Mutating an antibody Fv against a stress-response A/B barrel protein

The target was a stress-response A/B barrel domain-containing protein from Pseudomonadota. Its binding site comprised two helices, an adjoining loop and the edge of a strand.

Target sequence: MIHHLVLWQVRDDVADKAATLAEFKQRLEALIPLIPEIRLLRVGINELEGPTASDIALISSFNSWDDLDAYQNHPAHQEVVAFVKGVASERRAVDWAD

Starting Fv: VH: QVQLVQSGAEVKKPGSSVKVSCKASGGNFSKMSISWVRQAPGQGLEWMGWIAVWNEVTNYAQKFQGRVIITADESSNTAYMELNSLKSEDTAVYYCAKIERKIDPSGSRGFVLVFGIWGQGTMVTVSS VL: DIVLTQTPLSLPVSLGDQASISCRSSQSLLTLLGTNYLHWYLQKPGQSPKLLIYKASNRASGVPDRFSGSGSGTDFTLKISRVEAEDLGVYFCSQSLSVSSFTFGAGTKLELK

Predicted structure:
């Protein structure tokens, strides 16, 4: 089982941060019924404010490193990446096997 | 061509349950997501939920949460929708539909999800 | 849930007429990249619904060019330039903004006078 965790910050200059986070979550969640390699995909918008808080998180899992790679190269995922590049100012990721 | 063929009409009493089947052919069922939508007589369409076949993840409309169970059997290429505690208001045609991704070929602004292929519908009548 | 309000609910026409159907959303369906999550389905008598228009204005495969969709945000329109007999049935708008909530308008029945 491969785990893929991502944290993002949204740019400070977006016109409506709440609407941006809602769309970010909606676009990520739309991958769930489309990409067969996904075993788990959950999205969380931060509710606890603080200087170290990120804005939005992805928690996902895959059966193998090959499946994670297939997910990342899937056309639907690449369309979400295009959206993310327009609104995100920071991305951190952790990938591990158990 | 992908096709969805549903089970036949059913007559049920209030308080009982119904389980409608939706058999897929002409594609890879293990890579499909199947949605269920109902239509009461003379009424509009109402989404009930979907299942991603490969991992059996479901998502249910809030109205049906706790009453609907959507399942899939990869060995028979069949999705199922079970609706419990039936009431007369549940009298409807029940459709299965395949979730599809659509993009704008000439100026893509991302994709949307639509219901692209529909079963023929299954009439469920709830009467005492 | 996002409520879609269609008008009219019944639209009597003669063949060859222009027809116009409105769909109004309780909240904006326009996203930051300019995507409208609004679609149209046609249900012909005795048939299942079929996708007609997606993303407000894109015709699905095999849909004649006499069908056009327009609008953005909360107000959307479906037009038929010249109604043919095969166009009769019920038209539904639909939204797909979230995978956890798909909703439909009540429908507009296009029928002969």

Residues are numbered sequentially along each chain, not by an antibody numbering scheme. In the starting model, VH covered the target loop around P33 to P36, VL lay along the helix bearing target E23 and R27, and both reached the helix bearing target E79 and F83. All structures and effects on binding described here are computational predictions, untested by experiment. Each variant was compared with the baseline, the best design up to that point.

1. VH S33A, in CDR-H1, underperformed the starting design in silico. Serine had packed against target P33 and hydrogen-bonded to its backbone. Alanine kept the packing but had no hydroxyl for the bond, which probably explained the cost. VL L32 also lost contact with target F83.

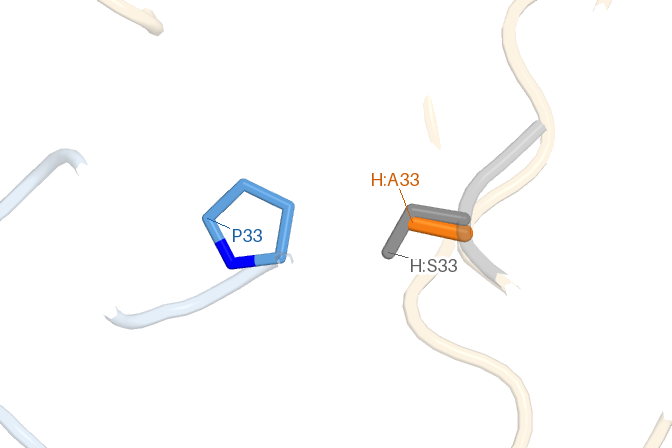
VH S33A is shown beside target P33, with the old side chain gray, the new one orange and target residues blue. Dashes in these pictures mark polar contacts in a single prediction; only those that persist from model to model count as bonds in the text.

2. VL L33E, in CDR-L1, was computed to be neutral and was not retained. Leucine had packed against target R27 and F83. Glutamate gave up F83 but added a salt bridge to R27, while VH R101 gained contact with target P75. The gains and losses may have canceled.

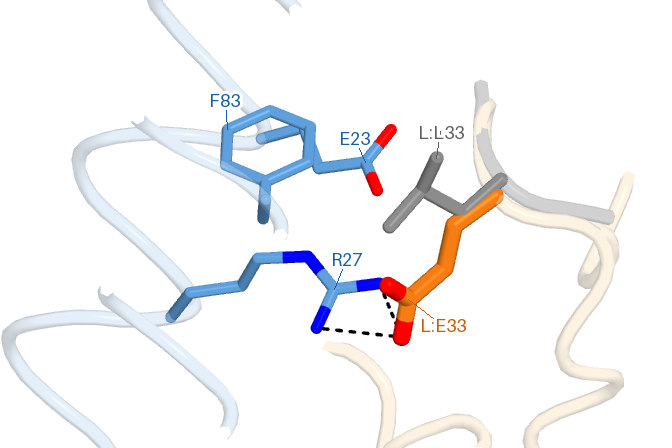
VL L33E is shown with target E23, R27 and F83.

3. VH S33P/VL T31D underperformed by a wide margin in silico, and no reliable complex was predicted. Proline removed the hydroxyl that had bonded to target P33, and aspartate put a negative charge where threonine had hydrogen-bonded to the acidic target E23. Either change could have been responsible.

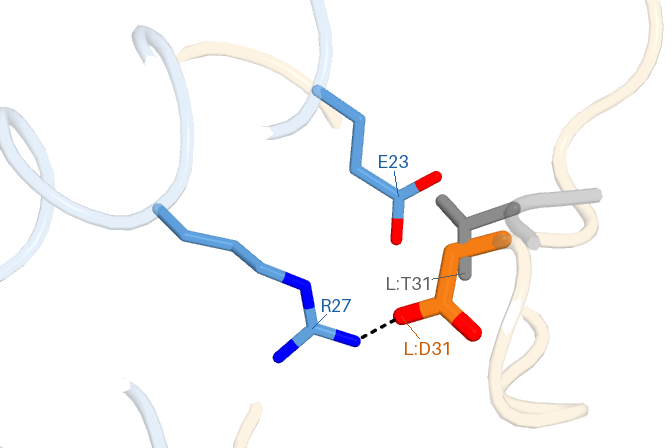
VL T31D is shown with target E23 and R27.

4. VL L32W, in CDR-L1, was computed to be unfavorable. Leucine had packed against target T20, E23 and F83. Tryptophan kept the backbone hydrogen bond to E23 but packed against target A19 instead, suggesting that its ring was too large for the original space. VH W54 also lost its backbone bond to target R39.

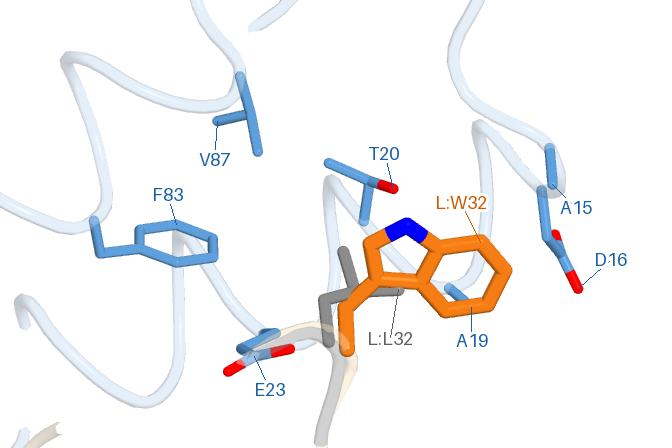
VL L32W is shown with target A15, D16, A19, T20, E23, F83 and V87.

5. VH V57E, in CDR-H2, outperformed the starting design in silico and became the baseline. Valine had only grazed target I32 and R39, whereas the longer, negatively charged glutamate formed a salt bridge with target R42 on the strand. This pairing apparently outweighed the loss of contact between VL L32 and target F83.

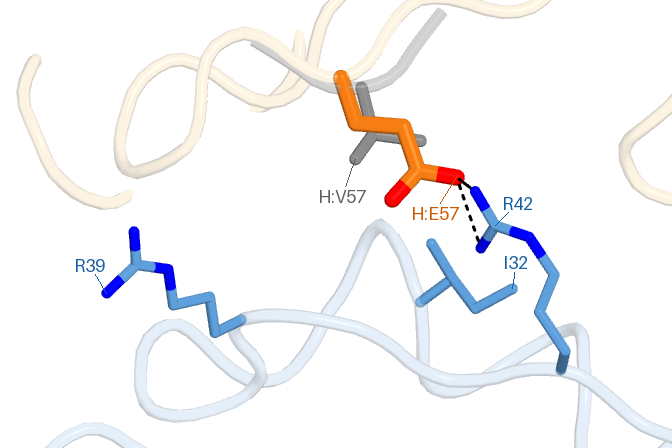
VH V57E is shown with target I32, R39 and R42.

6. VH L113M, in CDR-H3, was computed to be strongly unfavorable. Leucine had packed against target A30 and L34, but methionine yielded no dependable binding pose. Both side chains are hydrophobic, so leucine's branched shape may have mattered, although the contacts could not explain so large an effect.

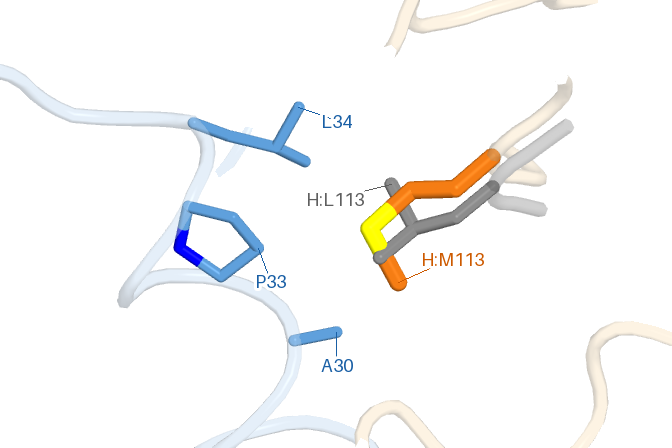
VH L113M is shown with target A30, P33 and L34.

7. VL T31Q/Y37V, both in CDR-L1, greatly outperformed the baseline in silico, and the pair was carried forward. Glutamine still packed against target E23 but lacked threonine's hydrogen bond to it. Tyrosine had only brushed target R27, and valine made no stable target contact. VL L32 regained its packing against target F83. These modest changes did not account for the size of the gain, and neither mutation could be credited alone.

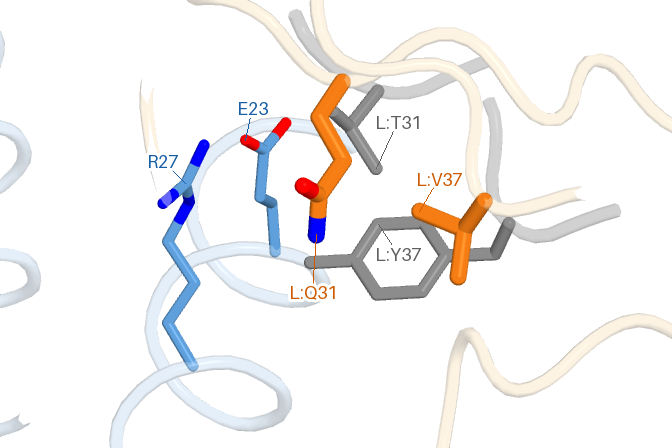
VL T31Q/Y37V is shown with target E23 and R27.

8. VH K31W, in CDR-H1, underperformed in silico. Lysine and tryptophan both packed against target P36, so the larger ring added no new partner. The contacts left the decline unexplained.

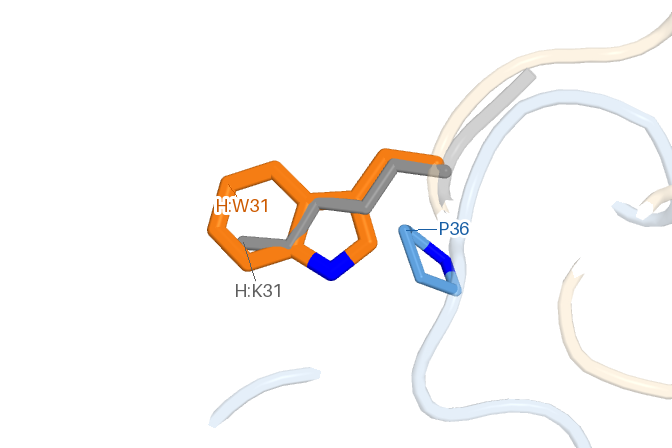
VH K31W is shown beside target P36.

9. VH W54N, in CDR-H2, was computed to be highly unfavorable. Tryptophan had spread across target P33, L34, I35 and P36 and hydrogen-bonded to the backbone of I38. Asparagine packed only against P36, bonding to its backbone and keeping the backbone bond to target R39. VH N55 traded a hydrogen bond to R39 for packing, and VH I99 reached target P33. A small polar group evidently could not replace the broad aromatic surface.

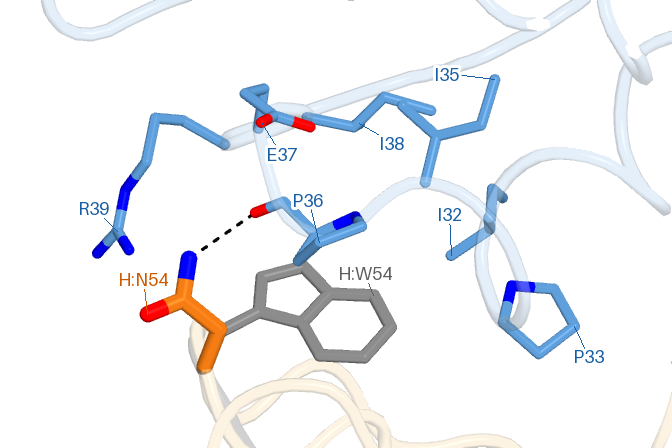
VH W54N is shown with target I32, P33, I35, P36, E37, I38 and R39.

10. VH F111L, in CDR-H3, underperformed the baseline in silico. Leucine preserved the packing against target L34, A76 and E79 and the backbone bond to E79, but no longer reached target A30 or L31. The larger phenylalanine seemed better able to span the two helices.

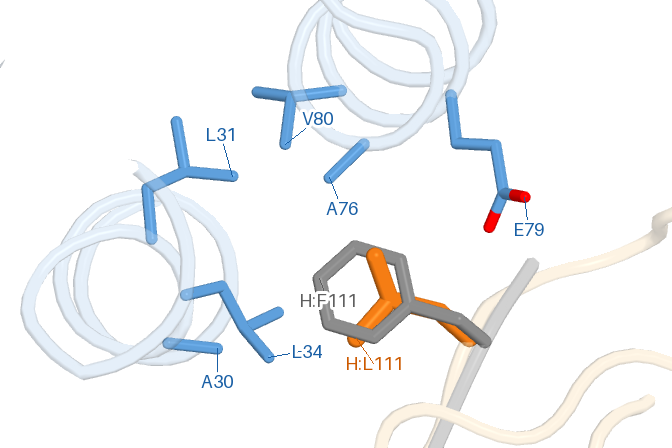
VH F111L is shown with target A30, L31, L34, A76, E79 and V80.

11. VL L32T performed on a par with the baseline in silico, and leucine stayed. Threonine lost packing against target T20 and E23 but kept the F83 contact and the backbone bond to E23. It added a side-chain hydrogen bond to E23 and a backbone bond to target R27. These bonds may have compensated, and unlike tryptophan, it remained against F83.

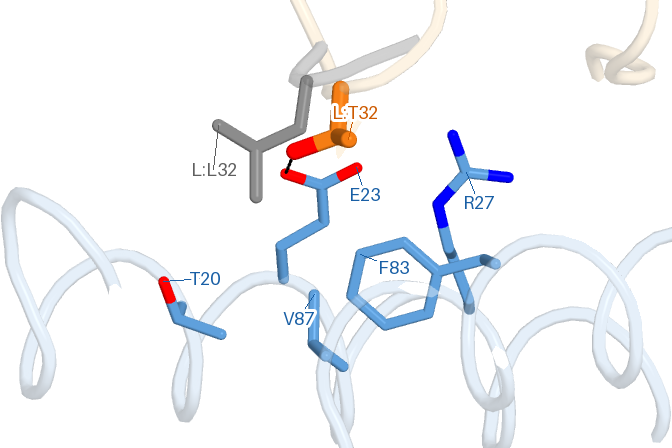
VL L32T is shown with target T20, E23, R27, F83 and V87.

12. VH R101E, in CDR-H3, was computed to be favorable and joined the baseline. The charge reversal kept packing against target L34 but gave up contact with target A76 and a salt bridge to target E79. VH F111 also lost its backbone bond to E79. However, VH I103 now packed against target P75, A76 and E79, so the benefit may have come from the loop settling differently on this helix.

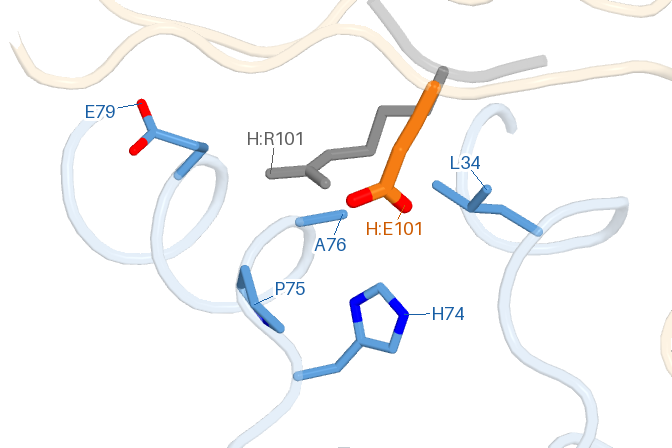
VH R101E is shown with target L34, H74, P75, A76 and E79.

13. VL V99S, in CDR-L3, made no appreciable computed difference and was set aside. Valine had packed against target E29, A30 and P33, whereas serine only skimmed E29 and A30. That packing apparently contributed little.

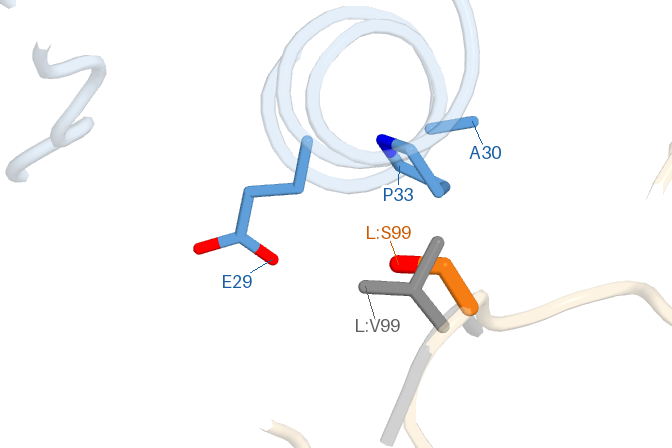
VL V99S is shown with target E29, A30 and P33.

14. VL L33G matched the baseline in silico without replacing it. Removing the side chain ended its contact with target F83, while VL L32 gained a backbone bond to target R27. Together with the glutamate variant, this suggested that leucine was dispensable here.

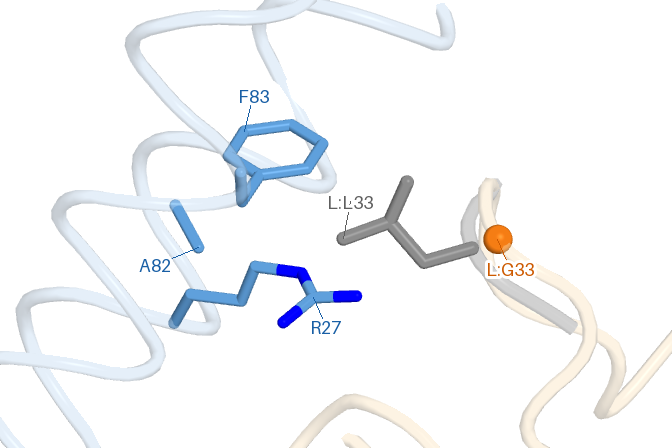
VL L33G is shown with target R27, A82 and F83.

15. VH S33E underperformed severely in silico, with no credible pose for the complex. Serine had sat close enough to bond to the backbone of target P33, and a longer, charged side chain probably could not be accommodated against this largely nonpolar loop.

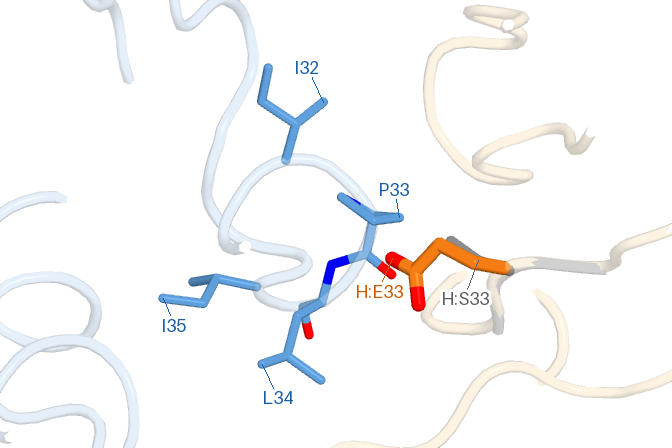
VH S33E is shown overlaid on the earlier design's pose, with target I32, P33, L34 and I35.

16. VH S33M was also computed to be strongly unfavorable, again leaving the binding mode unresolved. Methionine is uncharged, so charge was unlikely to be the whole problem at this position. Added bulk and loss of the hydroxyl that bonded to target P33 fitted both results.

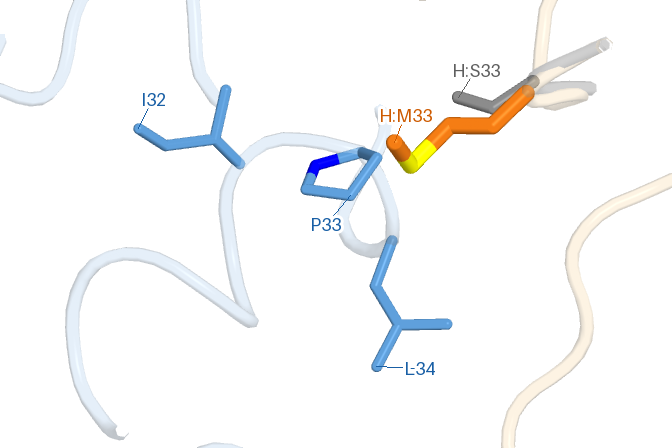
VH S33M is shown overlaid on the earlier design's pose, with target I32, P33 and L34.

17. VH R109K, in CDR-H3, was computed to be neutral, and arginine was kept. Its salt bridge with target E79 gave way to a marginal lysine contact, and VH I103 lost its packing against target A76. Neither interaction appeared essential.

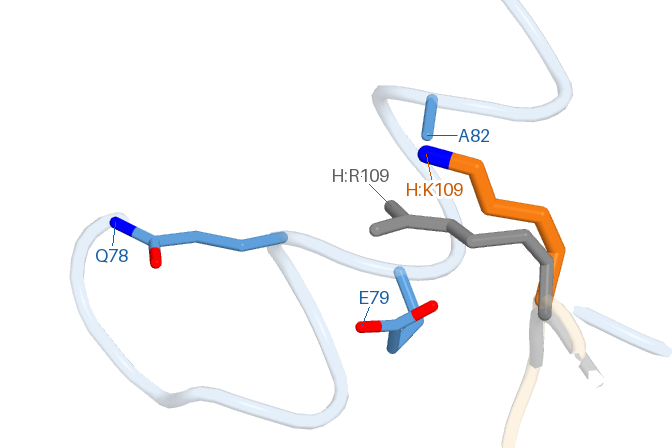
VH R109K is shown with target Q78, E79 and A82.

18. VH S33L/VL L97K markedly underperformed in silico and could not be placed reliably on the target. VL L97, in CDR-L3, had made only a glancing contact with target Q26, whereas VH S33 had bonded to target P33. The single mutations at VH 33 made leucine the likelier cause, but the lysine was never tested separately.

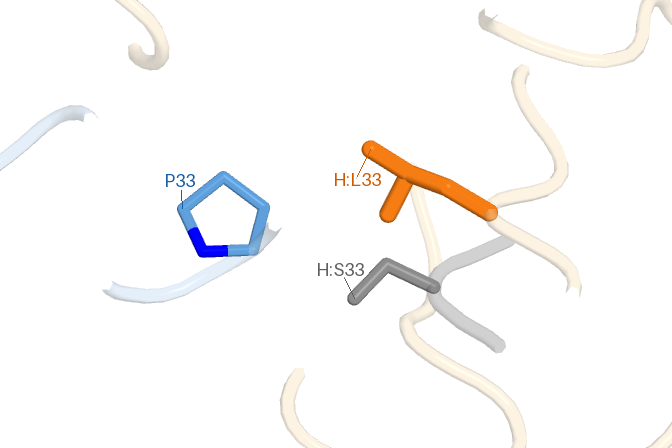
VH S33L is shown beside target P33.

The best design overall carried VH V57E/R101E and VL T31Q/Y37V. It greatly outperformed the starting Fv in silico, and its interface was predicted with confidence.

Final Fv: VH: QVQLVQSGAEVKKPGSSVKVSCKASGGNFSKMSISWVRQAPGQGLEWMGWIAVWNEETNYAQKFQGRVIITADESSNTAYMELNSLKSEDTAVYYCAKIEEKIDPSGSRGFVLVFGIWGQGTMVTVSS VL: DIVLTQTPLSLPVSLGDQASISCRSSQSLLQLLGTNVLHWYLQKPGQSPKLLIYKASNRASGVPDRFSGSGSGTDFTLKISRVEAEDLGVYFCSQSLSVSSFTFGAGTKLELK

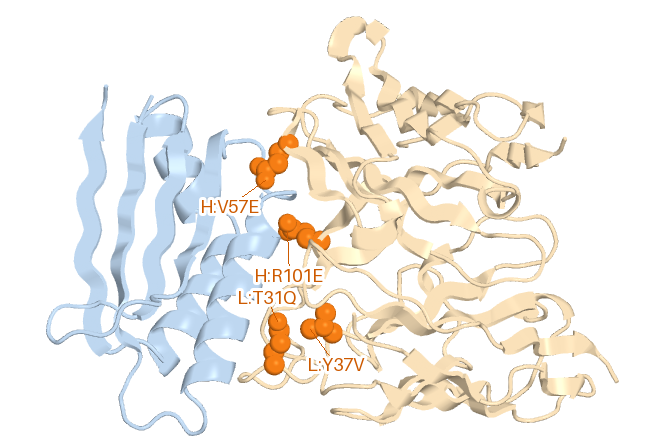
The whole final complex is shown with the target pale blue, the binder pale orange and the side chains that differ from the start as orange spheres.

The predictions favored a close fit around the target's P33 to P36 loop and the neighboring helices. This meant a small hydroxyl-bearing serine at VH 33 for the backbone of target P33, a broad tryptophan at VH 54 across the loop, and phenylalanine at VH 111 and leucine at VH 113 against target A30 and L34. Around this core, they favored glutamate at VH 57 opposite target R42, glutamate at VH 101 with VH I103 resting on the second helix, and the VL Q31/V37 pair. VL 32 accepted leucine or threonine against target F83, while VL 33, VL 99 and VH 109 tolerated the changes tried.

The changes to avoid, by these predictions, were enlarging VH 33 or removing its hydroxyl, shrinking the aromatics at VH 54 and VH 111, and introducing methionine at VH 113 or tryptophan at VH 31 or VL 32. Salt bridges alone were a poor guide to predicted binding, since one favorable mutation made a bridge and another broke one.